Changing a nanobody against a heavy-metal-associated domain, one variant at a time

The target is a heavy-metal-associated domain-containing protein from Bacteroidota, and the binder is a nanobody.

Target sequence: METQTVEVFKTNVKQKRQAKRLLNILSQQFPLCRINFDLEDCDKILRVEGNNIRHEKITALVTGHGYRCDILE
Starting nanobody: QVQLVESGGGLVQAGGSLRLSCAASGSIEDVFEMGWYRQAPGKERELVAAIASDGSTNYADSVKGRFTISRDNAKNTVYLQMNSLKPEDTAVYYCNFKDIITGPSTVEVENYWGKGTPVTVSS

Everything below, structures and binding effects alike, comes from computation; no laboratory measurement was involved.

The first variant is E33D/V109L. In the starting nanobody, E33 in CDR1 hydrogen-bonds to the target's Q28, while V109 in CDR3 packs on L23 and S27 and pairs backbone to backbone with I35. Bottom line on E33D/V109L: poorer predicted binding, so the start remains the running best. D33 only grazes N24 and Q28, and L109 keeps S27 and the I35 pairing but loses L23. Aspartate's shorter side chain may fall short of Q28, though the two mutations can't be separated.

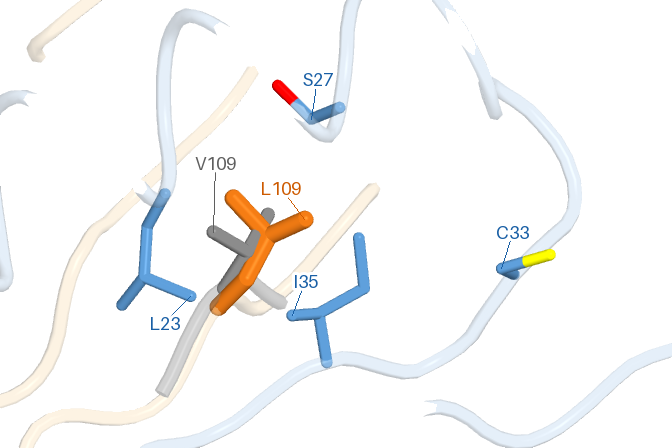
V109L in close-up, with the old side chain in gray, the new one in orange and target residues L23, S27, C33 and I35 in blue. The close-ups each come from a single predicted structure, whose polar contacts are dashed; a bond that most other predictions lack is treated as absent in the text.

Next comes F32Y/T106V. F32 in CDR1 packs on the target's N24, and T106 in CDR3 packs on D38. The F32Y/T106V variant is predicted to keep the affinity of the running best, and it isn't carried forward. Y32 still covers N24, and V106 reaches N36 as well as D38. Both swaps stay close in size to the original, which probably explains how little changes.

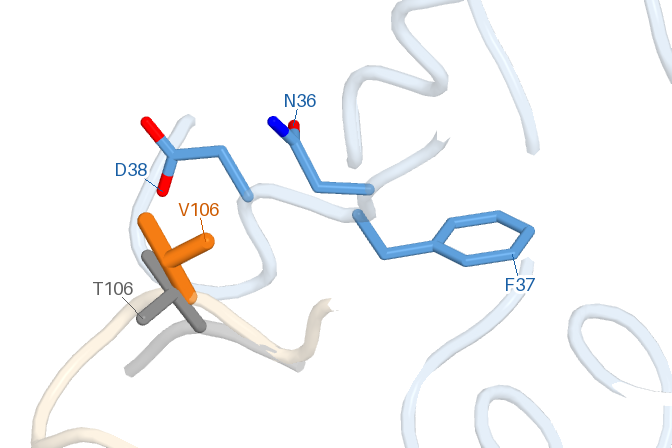
T106V in close-up, with target residues N36, F37 and D38.

T102S trims a CDR3 residue that packs on the target's K16. It is through T102S that the binder is modified, and its predicted affinity for the target holds steady; the running best stays. S102 touches K16 and K20 only lightly. Losing one methyl group appears to cost little here.

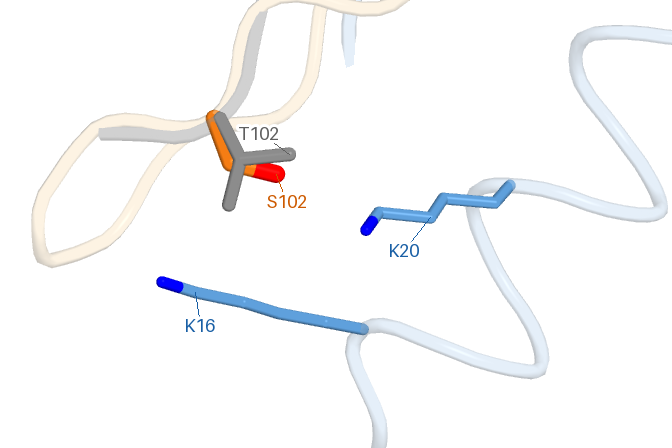
T102S in close-up, with target residues K16 and K20.

F32L/N111I returns to F32, against N24, and adds N111, a CDR3 residue lying loosely near the target's P31 and C33. Flagging F32L/N111I: probably looser than the running best, by prediction, and set aside. L32 still packs on N24 and I111 stays loosely placed, while the binder's D30 gains a salt bridge with K20 and K98 gains hydrogen bonds to S27. Against that, N58 loses its hydrogen bond to Q28 and R45 its packing on L32. Leucine has no aromatic ring to offer, but the pair doesn't show which mutation matters.

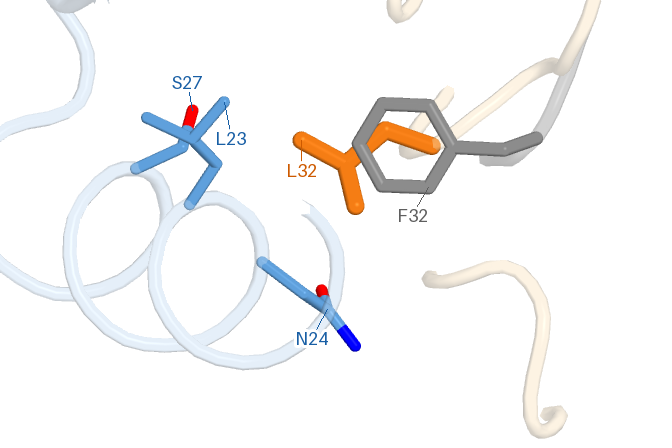
F32L in close-up, with target residues L23, N24 and S27.

V107I changes the middle of CDR3, where V107 packs on the target's K16, A19 and L23 and pairs through its backbone with F37. Bottom line on V107I: improved predicted binding, and it becomes the running best. I107 keeps K16, L23 and the F37 pairing, and trades A19 for L39. The larger greasy side chain may fill this spot better, although backbone hydrogen bonds from G103 and P104 to K16, and from S105 to L39, disappear, so the contacts tell a mixed story.

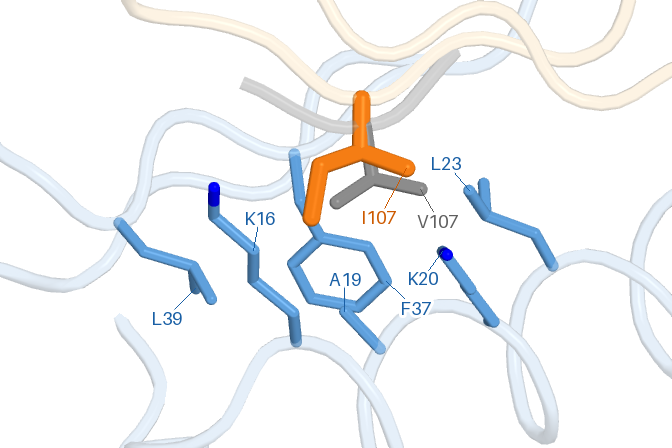
V107I in close-up, with target residues K16, A19, K20, L23, F37 and L39.

A50V/I107K works on that new background. A50 in CDR2 just brushes the target's Q28, while I107 packs on K16, L23 and L39. The A50V/I107K variant is predicted to lose a great deal of affinity for the target, and the running best stands. The model no longer finds a dependable placement for the binder, so there are no new contacts to read. A likely reason is that K107 puts a positive charge beside K16 and L23, where a nonpolar side chain had been.

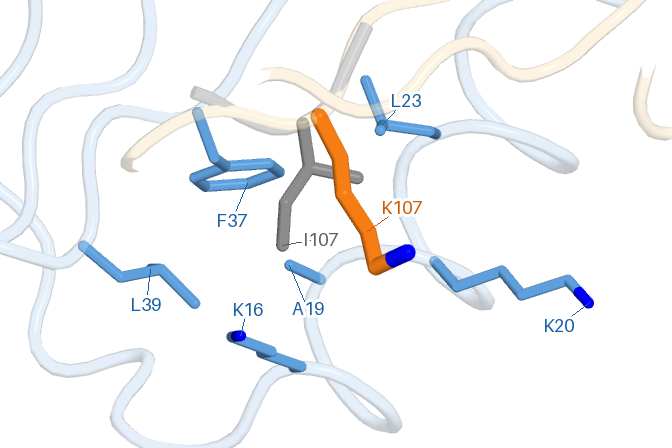
I107K in close-up, with target residues K16, A19, K20, L23, F37 and L39.

I100F/T102V changes two CDR3 neighbors: I100 packs on the target's K20 and L23, and T102 on K16. It is through I100F/T102V that the binder is modified, and its predicted affinity for the target rises; both mutations are carried forward. F100 and V102 hold the same target residues as before. Elsewhere, S105 regains its backbone pairing with L39 and its hydrogen bond to E40, and E108 packs on R34. The extra nonpolar surface probably helps, but the pair shares the credit.

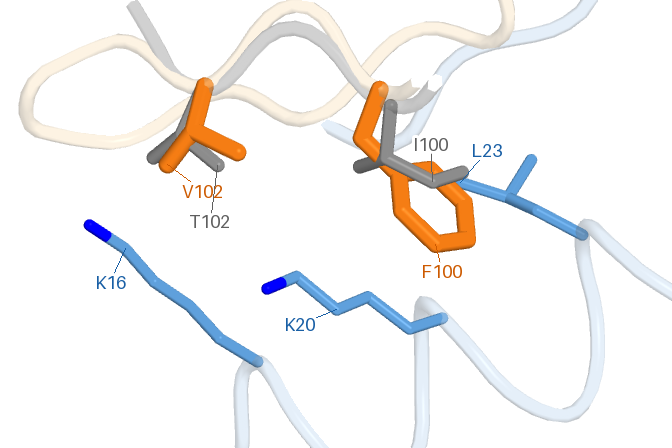
I100F and T102V in close-up, with target residues K16, K20 and L23.

S105D sits farther along CDR3, where S105 pairs with the backbone of the target's L39 and hydrogen-bonds to E40. Flagging S105D: probably indistinguishable from the running best, by prediction, and not adopted. D105 keeps the L39 pairing but places its negative charge close to that of E40. That ought to be unfavorable, and the contacts don't explain why the predicted cost is so small.

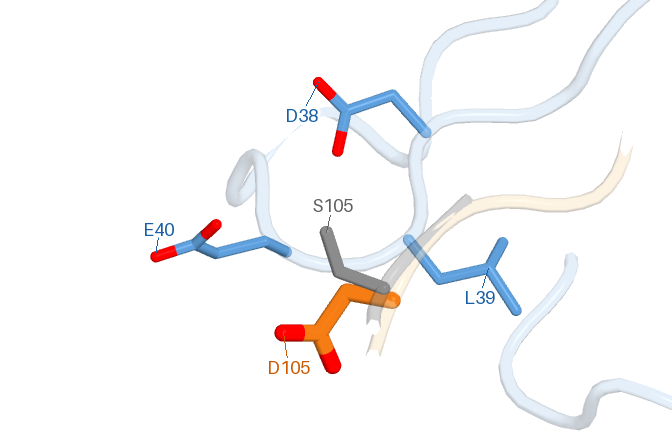
S105D in close-up, with target residues D38, L39 and E40.

V109N replaces the valine that packs on the target's L23 and S27 and pairs with I35. Bottom line on V109N: far poorer predicted binding, and the running best is unchanged. N109 actually gains hydrogen bonds, to S27 and to the backbone of C33 and I35, but gives up L23. Burying a polar amide in a greasy spot probably costs more than those bonds return.

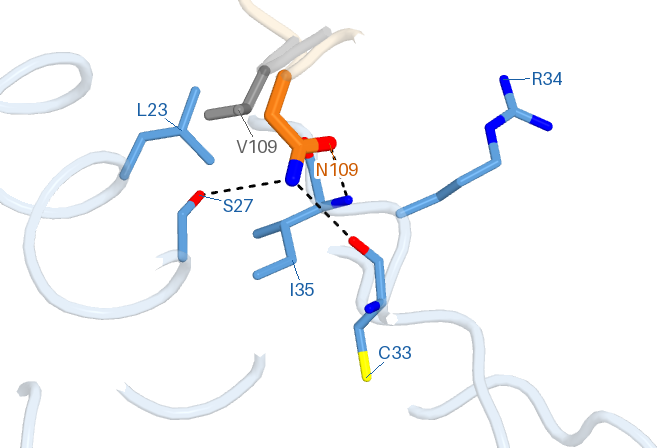
V109N in close-up, with target residues L23, S27, C33, R34 and I35.

F32Q/N58D pairs the CDR1 phenylalanine on N24 with N58, a CDR2 residue hydrogen-bonded to the target's Q28. The F32Q/N58D variant is predicted to lose affinity for the target, and it is dropped. Q32 turns to a hydrogen bond with K20, and D58 merely skims Q28. Either the missing aromatic ring or the missing N58 bond could be responsible.

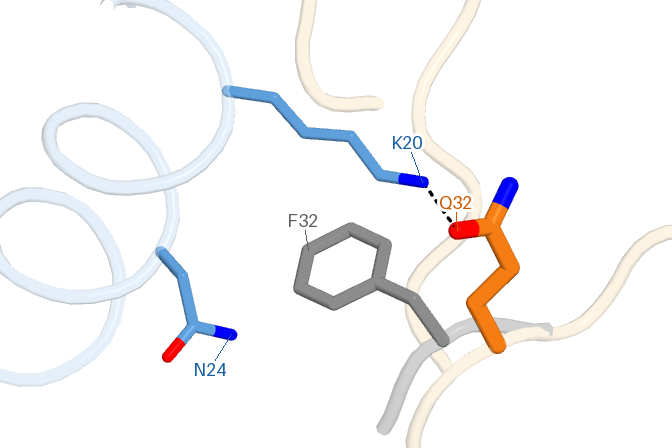
F32Q in close-up, with target residues K20 and N24.

I107L/V109F reshapes two nonpolar positions in CDR3. I107 now packs on the target's K16, K20 and L23, and V109 on L23 and S27. It is through I107L/V109F that the binder is modified, and its predicted affinity for the target falls sharply; the running best holds. The model again loses any reliable placement. Phenylalanine is much bulkier than valine and may not fit at 109, but this pair alone can't prove it.

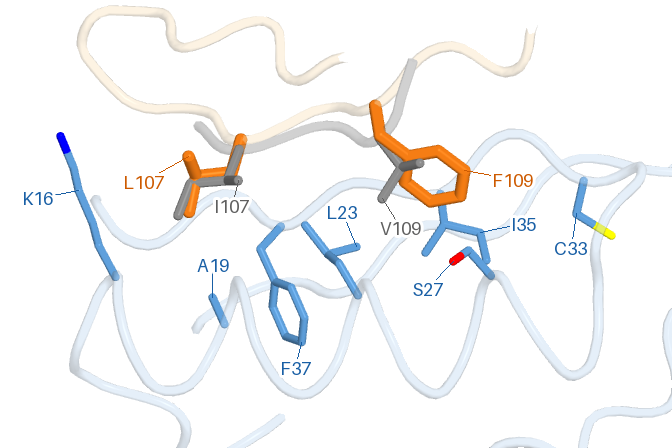
I107L and V109F in close-up, with target residues K16, A19, L23, S27, C33, I35 and F37.

S105L/E108M removes polar groups from CDR3. S105 hydrogen-bonds to the target's E40, and E108 forms a salt bridge with R34 while packing on N36. Flagging S105L/E108M: probably looser than the running best, by prediction, and not kept. L105 retains its backbone pairing with L39, and M108 still lies on N36, but the contacts with R34 are gone. Methionine has no charge to offer an arginine, which is a plausible part of the loss.

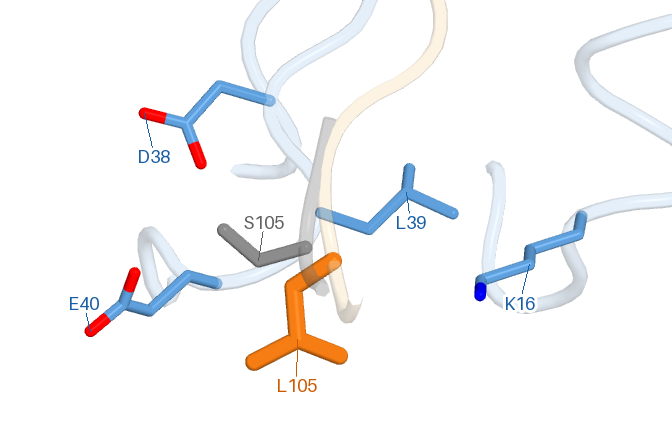
S105L in close-up, with target residues K16, D38, L39 and E40.

G103S/I107L tries leucine at 107 again, this time beside G103, whose backbone hydrogen-bonds to the target's K16. Bottom line on G103S/I107L: predicted binding unaffected, and the running best stays. L107 packs on A19, K20 and L23, while S103 loses its bond to K16. Leucine is as greasy as isoleucine, and it seems tolerable here, which shifts suspicion for the I107L/V109F collapse toward V109F.

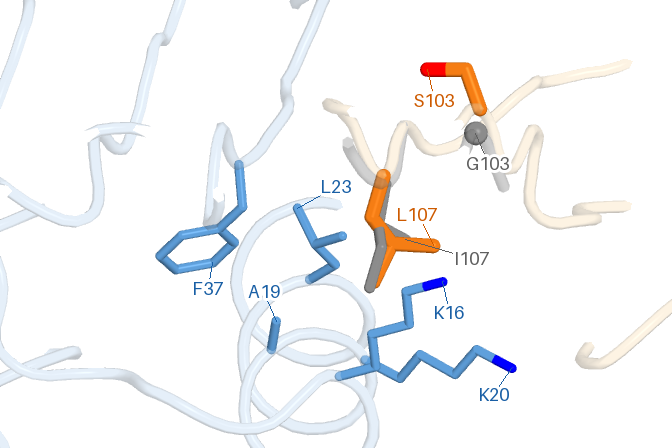
I107L and G103S in close-up, with target residues K16, A19, K20, L23 and F37.

V102I/I107V swaps one nonpolar residue for another at both places: V102 packs on the target's K16, and I107 on K16, K20 and L23. The V102I/I107V variant is predicted to keep the affinity of the running best, without replacing it. I102 adds K20, and V107 exchanges K20 for A19. The nonpolar character survives at both positions, which probably accounts for the steady result.

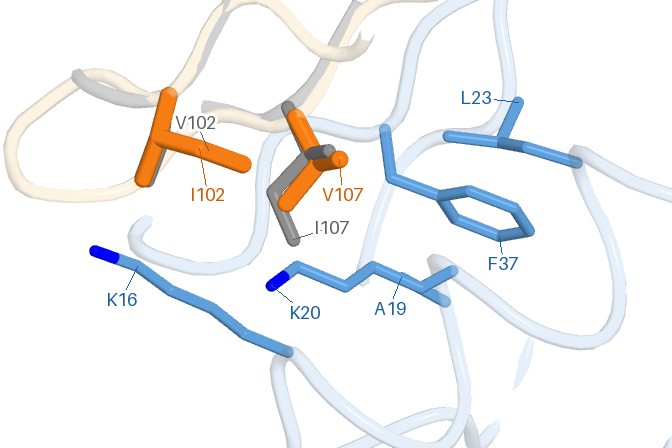
I107V and V102I in close-up, with target residues K16, A19, K20, L23 and F37.

F100Q/I107F changes F100, which packs on the target's K20 and L23, together with I107. It is through F100Q/I107F that the binder is modified, and its predicted affinity for the target drops steeply; neither mutation is kept. Q100 holds only K20, F107 spreads over K16, A19, K20 and L39, and neither touches L23 any longer. Losing that greasy contact is a likely cause.

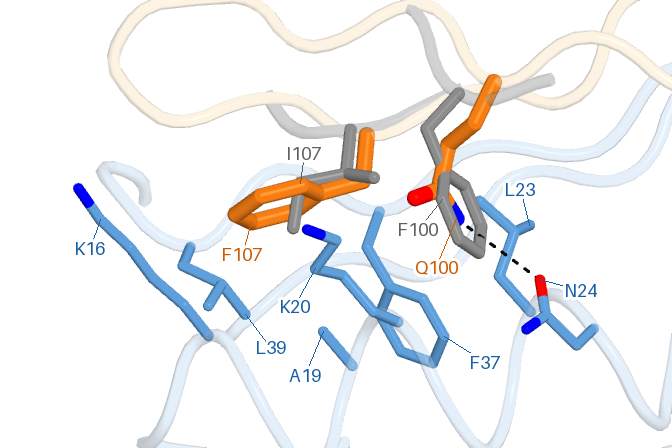
I107F and F100Q in close-up, with target residues K16, A19, K20, L23, N24, F37 and L39.

N58L/E108K alters N58, bonded to the target's Q28, and E108, bridged to R34. Flagging N58L/E108K: probably looser than the running best, by prediction, and left behind. L58 only skims Q28, and K108 keeps N36 but not R34. Lysine and arginine are both positive, so repulsion is a fair suspicion, with the lost N58 bond as a possible contributor.

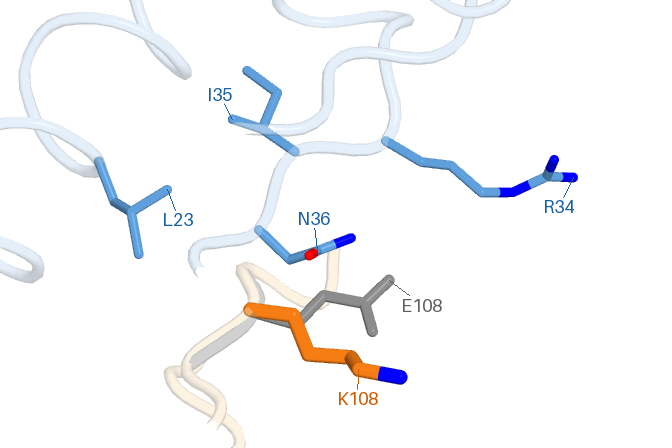
E108K in close-up, with target residues L23, R34, I35 and N36.

A52E/I107V combines A52, a CDR2 residue with no steady contact to the target, and I107, on K16, K20 and L23. Bottom line on A52E/I107V: improved predicted binding, and both mutations join the running best. E52 hydrogen-bonds to N24 and Q28, V107 keeps the contacts of I107, and S105 shifts its hydrogen bond from E40 to D38. A polar side chain reaching two polar residues probably helps, especially as I107V brought no gain alongside V102I.

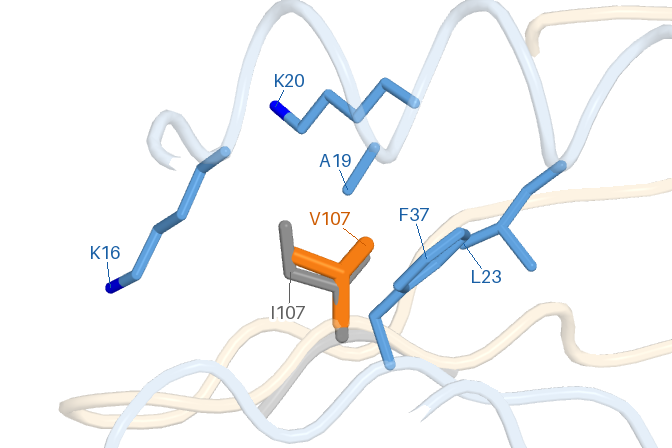
I107V in close-up, with target residues K16, A19, K20, L23 and F37.

F100Y adds a hydroxyl to the phenylalanine packed on the target's K20 and L23. The F100Y variant is predicted to keep the affinity of the running best, so F100 stays. Y100 holds K20 and gains a hydrogen bond to N24, but L23 is lost, as is E52's bond to N24. The gain and the losses seem to cancel.

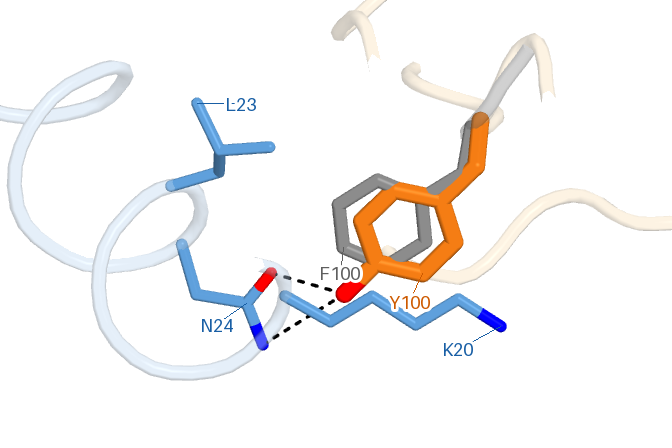
F100Y in close-up, with target residues K20, L23 and N24.

K98L changes a residue at the start of CDR3 that packs on the target's S27. It is through K98L that the binder is modified, and its predicted affinity for the target falls heavily; the running best keeps K98. L98 hardly meets S27, and hydrogen bonds from E52 to N24 and from N58 to Q28 vanish. A greasy side chain suits this polar surface poorly, it seems.

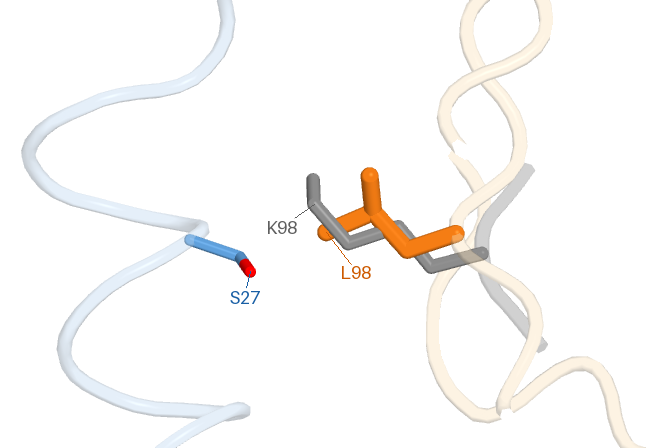
K98L in close-up, with target residue S27.

The best design overall is therefore the A52E/I107V variant, predicted to bind far better than the start. It differs from the start by A52E, I100F and T102V, since position 107 has gone from valine to isoleucine and back.

Final nanobody: QVQLVESGGGLVQAGGSLRLSCAASGSIEDVFEMGWYRQAPGKERELVAAIESDGSTNYADSVKGRFTISRDNAKNTVYLQMNSLKPEDTAVYYCNFKDFIVGPSTVEVENYWGKGTPVTVSS

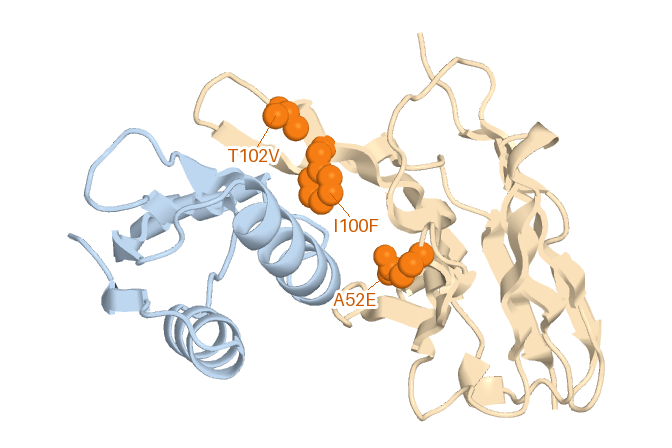
The whole final complex, with the target in pale blue, the binder in pale orange and the side chains that differ from the start as orange spheres.

What does this target want from a binder? The predictions favor a nonpolar CDR3 core against K16, K20 and L23. Position 107 accepts valine, isoleucine or leucine, while the variants with lysine or phenylalanine there fare badly, each alongside a second mutation. Position 109 looks stricter: valine is favored, asparagine alone is very costly, and leucine and phenylalanine appear only in losing pairs. Position 100 suits an aromatic residue, phenylalanine or tyrosine, and 102 tolerates small or medium side chains, with valine in the best design.

Around that core, the predictions favor polar and charged partners. Glutamate at 108 faces R34, and both variants lacking it do worse, though never as single mutations. Glutamate at 52 and asparagine at 58 serve the polar patch of N24 and Q28, as does glutamate at 33, and lysine at 98 should not become leucine. An aromatic residue at 32 looks safer than leucine or glutamine, again judging from pairs. Positions 105 and 106 are more forgiving: aspartate at 105 is tolerated, as is valine at 106 beside F32Y. The main things to avoid are polar groups in the core, oversized side chains at 109, and positive charge facing R34 or K16.